# Shaping a minibinder against an ATP cone protein

The target, an ATP cone domain-containing protein from Bradyrhizobium liaoningense (possibly a single domain of it): MRLPRPCPNPYGMPMSGLGQSNSLQAALPRSIVKRDGGTVVFDAGKIRSAIARAGRATGEFDDEAAGRLAGETIKVIAHRFAGATPQIEEVQDIVEQVLIAADYFATARAYIVYREKRGQARRDHK

The starting binder, 66 residues long: MKKKLSKKKLKKIKEAKILLKRYYKRHVKSKKEYAKSAGLSSDFVKNFKKKFKKFMKKFLEWVVKQ

Co-folded model of the target and the binder:
């Protein structure tokens, strides 16, 4: 003796009928895998902060543009990692790709060089 | 007045070319394959190969001028 509950659909249509939109929603990561194998919560604010810092260092764009670039980065992450958990290096790769696509070449260069230096320092530290 | 390239500068140019070639092979080709499988049609994805070629040219020009 159990009554069926009505389940109203607040969106008005089934998600499975949206095609590419279903892929985007399913692909949004909840976490990122760090280099040490641990996980952290996916945080768009950290992505925005990293882009803003790089843009300020080169002078190519301000914090408002950094917000838009972070939005593009999140969209690419959703498409590339549909249903998966990206690693931190993969997120950073996408940041650089977004910067290159937007013609912020000095900032993309600075980002790539910074990562290469950090990679060398990690190898030397261990 | 035009400065002659030092051995140190030539080494930096060679290292930059290696870095950029590795980056292109790893990420531009991989991105094309991902875009194909995911059905992406954004301007970012479709035009990235051309943008990256322009970026590589500007990167190397910057190295030479430093």
């Amino acid at each position: 003796m159990r009554l069926p509950r009505p389940c109203p659909n607040p969106y008005g249509m089934p998600m499975s009928g949206l095609g590419q939109s279903n892929s985007l929603q399913a692909a949004l990561p909840r976490s990122i895998v760090k280099r040490d194998g641990g996980t952290v919560v996916f945080d768009a604010g950290k992505i925005r902060s990293a882009i803003a810092r790089a843009g300020r260092a080169t002078g190519e764009f301000d914090d408002e543009a950094a917000g838009r670039l972070a939005g593009e980065t999140i969209k690419v992450i959703a498409h590339r990692f549909a249903g998966a958990t990206p690693q931190i290096e993969e997120v950073q790769d996408i940041v650089e790709q977004v910067l290159i696509a937007a013609d912020y070449f000095a900032t993309a260069r600075a980002y790539i060089v910074y990562r290469e230096k950090r990679g060398q320092a990690r190898r030397d530290h261990k | 007045m035009k400065k002659k390239l030092s051995k140190k500068k030539l080494k930096k140019i060679k290292e930059a070319k290696i870095l950029l070639k590795r980056y292109y092979k790893r990420h531009v080709k991989s991105k094309k394959e991902y875009a194909k499988s995911a059905g992406l049609s954004s301007d970012f994805v479709k035009n990235f190969k051309k943008k990256f070629k322009k970026f590589m040219k500007k990167f190397l020009e910057w190295v030479v001028k430093q």

The site is mostly helical. It includes a largely nonpolar stretch (target I100, A101, F105, A108, I112 and V113) and many polar or charged residues, among them H79, R80, D93, E96, Q97, D103, R109 and E116. The binder meets it with two helices.

All structures and binding effects here are inferred by computation, not observed. Each trial compares one mutation with the baseline, the leading design at that point, beginning with the starting binder.

## 1. F55M

Can methionine stand in for phenylalanine at binder position 55, in helix 2?

Result: F55M is predicted to weaken binding greatly. F55 nestles among target I100, F105, A108, R109 and I112, whereas the variant cannot be placed reliably on the target. A flexible chain probably fills this pocket less well than a flat ring.

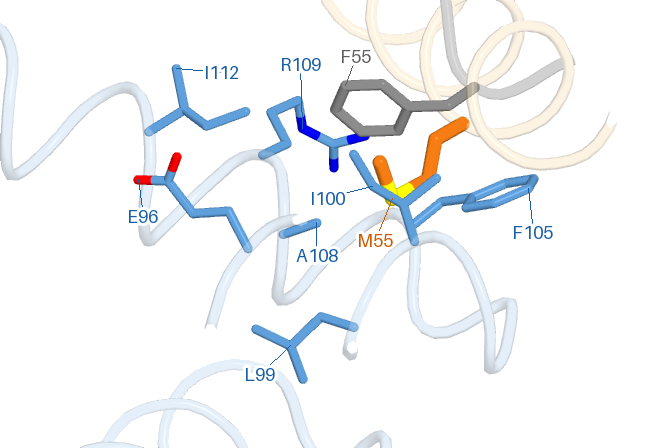
F55M overlaid on the earlier design's pose near target I100, F105 and I112, with the old side chain gray, the new one orange and target residues blue. Each close-up shows one of several predicted models, with close polar atoms joined by dashes; the text goes by what most predictions agree on, which may be fewer bonds.

## 2. K14R

What happens when binder K14, in helix 1, becomes arginine?

Result: K14R comes out ahead in the prediction and becomes the baseline. Neither side chain holds a lasting contact with the target. Elsewhere, binder Y23 loses its hydrogen bond and packing with target E96, and binder F44 leaves target A101. These changes do not explain the gain.

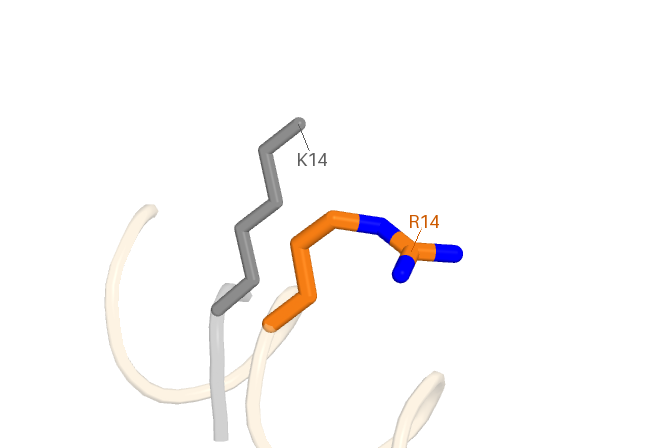
K14R, with no target residue near enough to draw.

## 3. F59L

Will leucine serve in place of binder F59, in helix 2?

Result: F59L falls far behind in the prediction and is dropped. Phenylalanine lies against target R109 and V113, while leucine reaches only R109. The binder also moves on the target, gaining a salt bridge from its E33 to target R80 but losing Y34's contact there. The larger ring may help hold helix 2 in position.

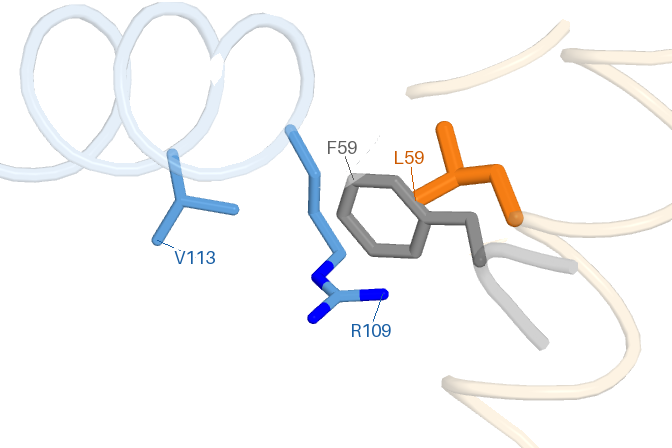
F59L beside target R109 and V113.

## 4. F48W

How does a larger ring fare at binder position 48, in helix 2?

Result: F48W is expected to hurt, so phenylalanine stays. Both rings rest on target Q97 and I100, and binder Y23 even regains its hydrogen bond to target E96. The contacts give no clear cause, though the bulkier indole may fit less comfortably.

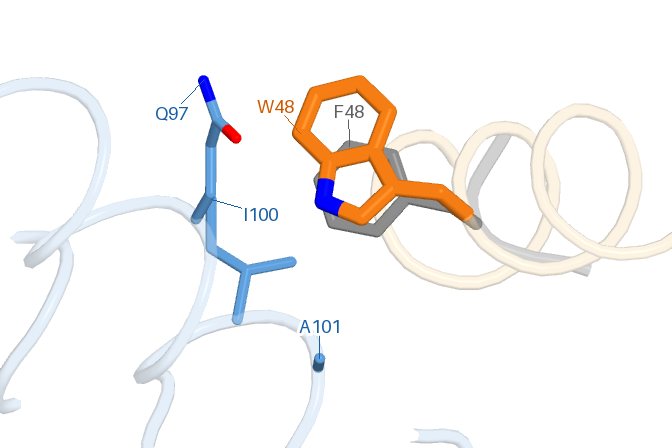
F48W beside target Q97, I100 and A101.

## 5. L19Y

What if binder L19, in helix 1, becomes tyrosine?

Result: L19Y is predicted to weaken binding and is not kept. Leucine touches target I112 and E116, tyrosine only I112. Binder R22 loses its salt bridge to E116, and binder Y23 trades target I112 for E96. The ring may disturb its neighbours at this edge of the site.

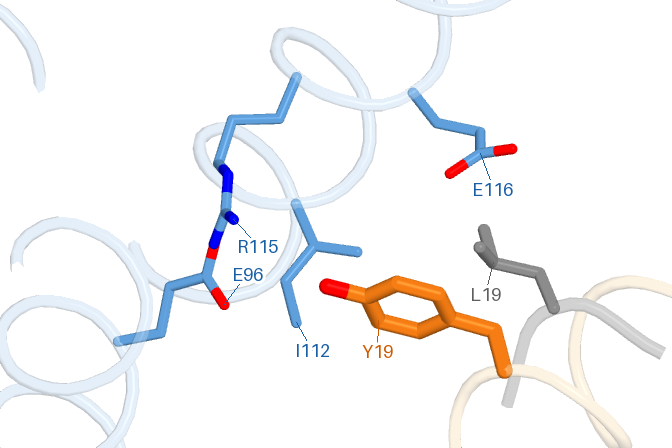
L19Y among target E96, I112, R115 and E116.

## 6. F55Q

Can binder position 55 take a polar glutamine?

Result: The prediction puts F55Q far behind, and the baseline stands. Where phenylalanine fills the pocket between target I100, F105 and I112, glutamine yields no dependable binding arrangement. An amide is probably a poor match for these greasy surroundings, and it lacks the ring's broad face.

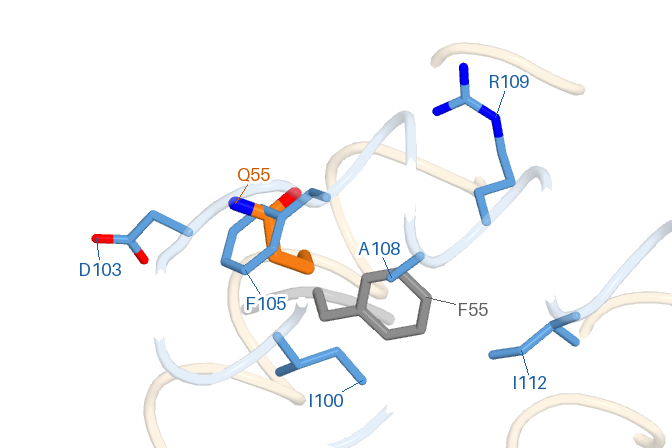
F55Q overlaid on the earlier design's pose, near target I100, F105 and I112.

## 7. F55V

What about valine, small and nonpolar, at the same position?

Result: F55V is expected to hurt badly and is set aside. Again the modelled complex becomes uncertain. Valine is likely too short to span from target I100 to R109 and I112 as phenylalanine does.

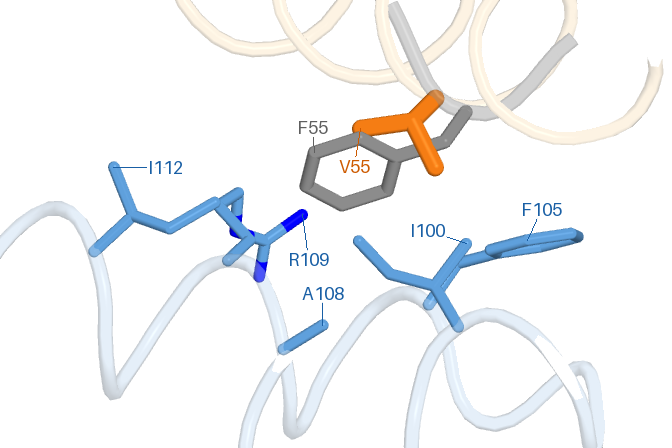
F55V with target I100, F105, A108, R109 and I112.

## 8. F55I

Does isoleucine, one carbon larger than valine, suit position 55?

Result: F55I is also predicted to weaken binding sharply, so F55 remains. No trustworthy placement replaces the ring's seat in the target pocket. Taken with methionine, glutamine and valine, this suggests that the pocket needs aromatic size and shape, beyond simple hydrophobicity.

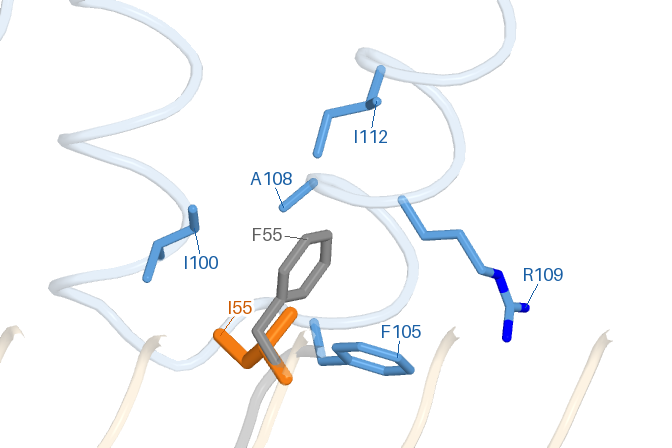
F55I with target I100, F105, A108, R109 and I112.

## 9. S37V

What follows when binder S37, in helix 1, becomes valine?

Result: S37V comes out far ahead in the prediction and joins K14R in the baseline. Serine has no stable partner, while valine just grazes target H79 and R80. Larger changes occur nearby: binder S30 now hydrogen-bonds to target R80 and Q97, and binder R26 settles against target D93. Binder L19 and F48 lose their contacts with target I112 and I100, respectively. Valine's own touch is so light that the benefit may come from reseating helix 1.

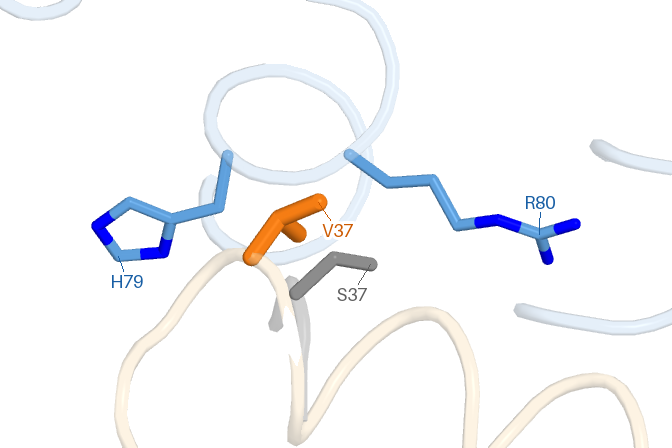
S37V beside target H79 and R80.

## 10. Y23K

How does lysine compare with tyrosine at binder position 23, in helix 1?

Result: Y23K is predicted to strengthen binding and is carried into the baseline. Tyrosine at this stage touches target I112 and hydrogen-bonds to E116. Lysine keeps the I112 contact and forms a salt bridge with target E96, though it also approaches the positive R115. Elsewhere, binder V37 sits more firmly on target H79, binder K51 hydrogen-bonds to the target A101 backbone, and binder Y34 loses a hydrogen bond to H79. Lysine plausibly suits this spot by offering a nonpolar stem to I112 and a charged tip to E96.

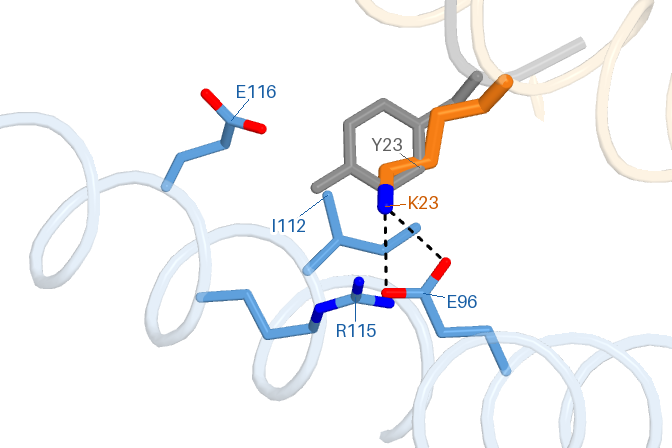
Y23K among target E96, I112, R115 and E116.

## 11. S30Q

Does a longer polar side chain matter at binder position 30, in helix 1?

Result: S30Q leaves predicted binding about the same, and serine is retained. Glutamine preserves the hydrogen bonds to target R80 and Q97, adds one to D93, and leans on R80 and D93, while binder E33 loses touch with R80. Extra polar contacts may gain little when they replace bonds to water and restrain a flexible chain.

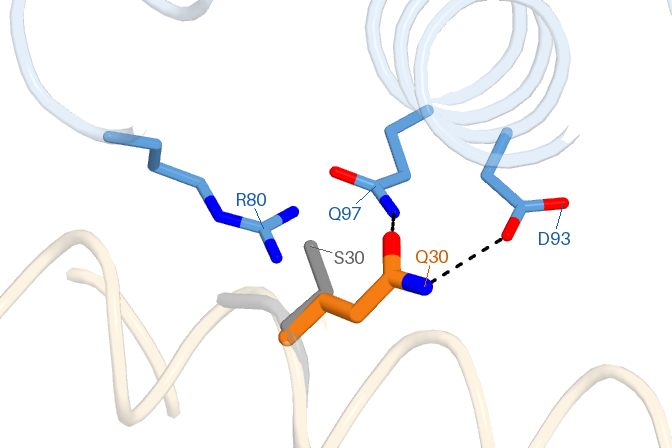
S30Q with target R80, D93 and Q97.

## 12. K54L

What does exchanging binder K54, in helix 2, for leucine do?

Result: K54L draws level in the prediction, so the baseline is unchanged. Both residues lie against target F105. Lysine's hydrocarbon stem probably supplies much the same nonpolar contact as leucine.

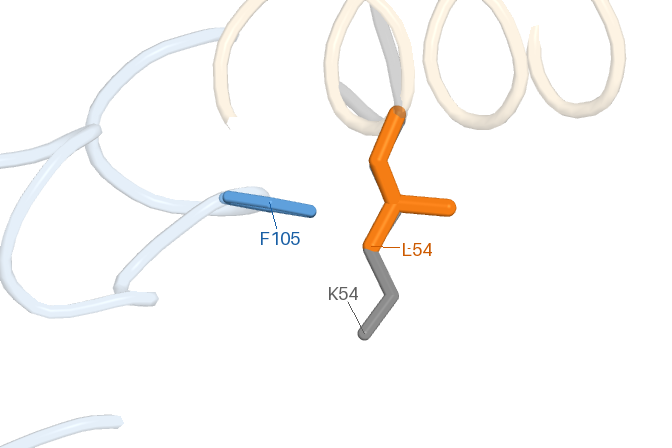
K54L beside target F105.

## 13. A38G

What happens when binder A38, in helix 1, loses its methyl group?

Result: A38G is expected to hurt and is discarded. Alanine brushes target H79, which glycine no longer does consistently. Despite gains elsewhere, binder S30 loses its hydrogen bond to target Q97, and binder E33 and Y34 part from target R80 and V76, respectively. Glycine's flexibility may loosen this end of the helix.

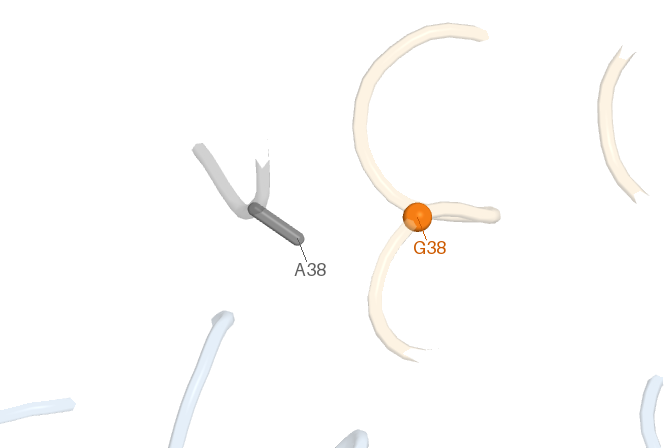
A38G, with the old binder overlaid on the new pose and no target residue near enough to draw.

## 14. E33S

How does serine fare in place of binder E33, in helix 1?

Result: E33S makes no appreciable difference to predicted binding and is not adopted. Either side chain rests against target R80. The baseline glutamate forms no salt bridge there, which may be why its charge is dispensable.

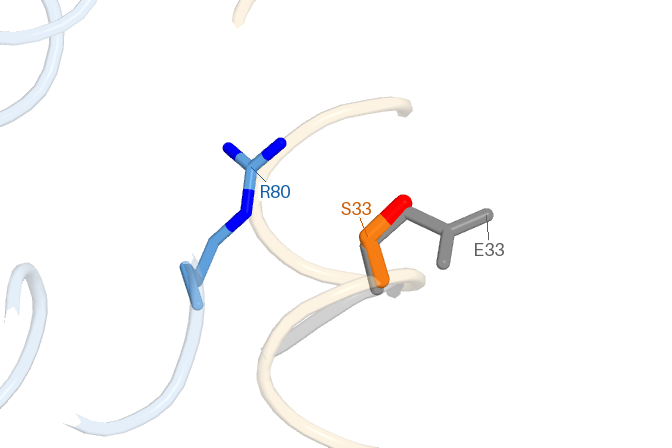
E33S beside target R80.

## 15. K51R

Can arginine take over from binder K51, in helix 2?

Result: K51R comes out behind in the prediction, and lysine stays. Both touch target I100 and F105 and form a salt bridge with D103. Arginine also rests against A101 but lacks lysine's hydrogen bond to that residue's backbone. Binder E33 and V37 lose their contacts too, while binder K31 and Y34 pick up target Y11. Lysine's compact tip may fit between D103 and the backbone better than a broad guanidinium group.

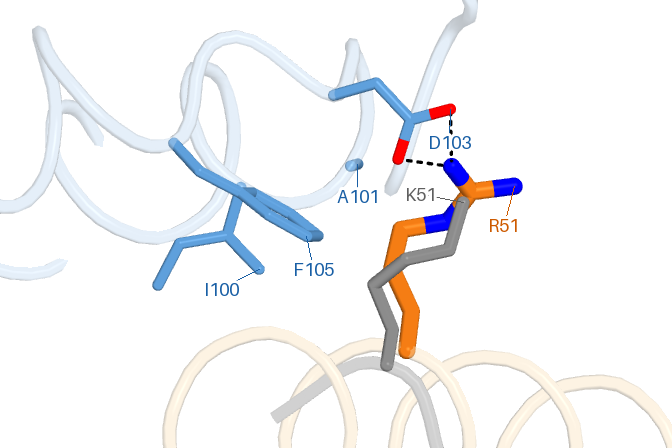
K51R among target I100, A101, D103 and F105.

## 16. Y34L

What if binder Y34, in helix 1, becomes leucine?

Result: The prediction for Y34L is essentially even, and tyrosine is kept. Leucine maintains contact with target H79 and R80 but gives up V76. Neither the ring nor its reach to V76 seems essential.

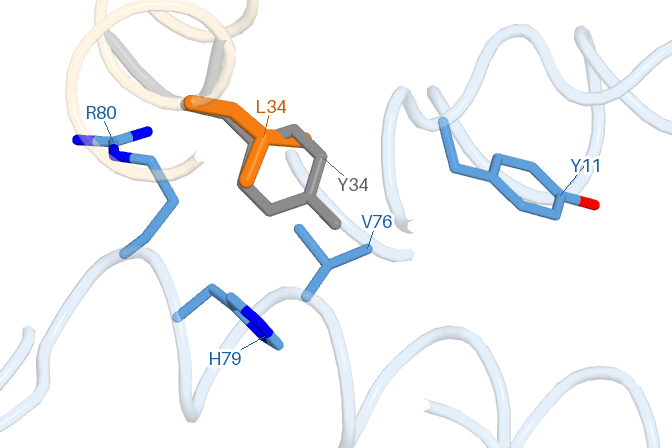
Y34L, with the old binder overlaid on the new pose, near target Y11, V76, H79 and R80.

## 17. A38S

How does serine behave at binder position 38?

Result: A38S is expected neither to help nor to hurt, so alanine remains. Both make glancing contact with target H79. Considered alongside glycine, this suggests that having a small side chain matters more here than its polarity.

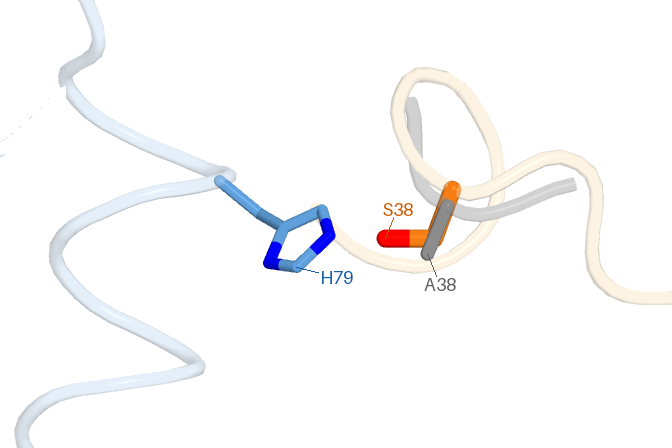
A38S beside target H79.

## 18. K58R

What does arginine do in place of binder K58, in helix 2?

Result: K58R is predicted to weaken binding greatly and is not kept. Both residues lie against target F105, so the local contact does not explain the loss. Farther away, binder S30 loses its hydrogen bonds to target R80 and Q97, and binder K31 leaves Q97, while binder L19, K51 and F59 gain contacts. Arginine may subtly tilt the binder at the expense of helix 1's polar network.

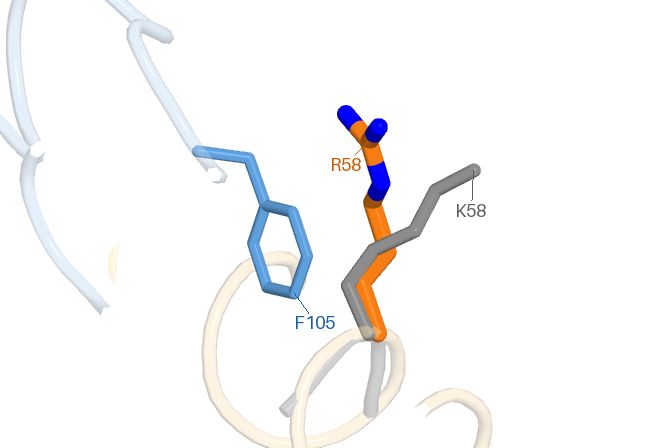
K58R beside target F105.

## The final design

The best design overall carries K14R, Y23K and S37V. It comes out far ahead of the start in the prediction, with a confidently modelled interface.

Its sequence: MKKKLSKKKLKKIREAKILLKRKYKRHVKSKKEYAKVAGLSSDFVKNFKKKFKKFMKKFLEWVVKQ

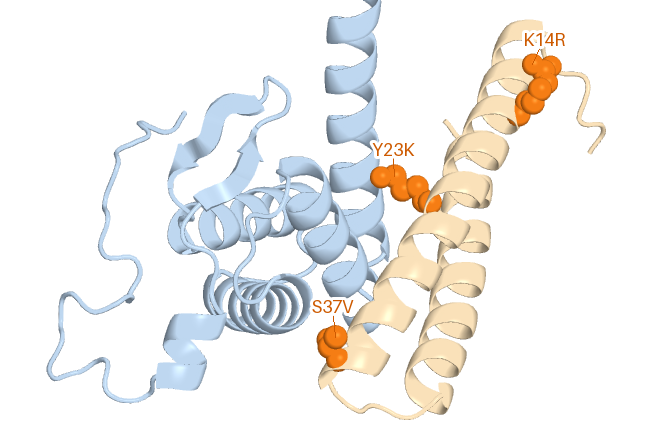
The whole final complex, with the target pale blue, the binder pale orange and side chains that differ from the start as orange spheres.

## What this target wants from a binder

The predictions favor an aromatic core on helix 2. Binder F55 fills the pocket formed by target I100, F105, A108, R109 and I112, supported by F59 against R109 and F48 against Q97 and I100. Binder F52 and W62 also contribute contacts but are untested.

Around that core, they favor lysine at binder 51 for target D103 and the A101 backbone, at 58 beside target F105, and at 23 for target E96 and I112. Near target H79, R80 and Q97, they favor valine at binder 37, a small side chain at 38 and a hydrogen-bonding residue at 30. Arginine at binder 14 is preferred for reasons that remain unclear, while positions 33, 34 and 54 tolerate the alternatives tried.

The predictions argue against nonaromatic replacements at binder 55 or 59, bulkier side chains such as tryptophan at 48 or tyrosine at 19, glycine at 38, and arginine in place of lysine at 51 or 58.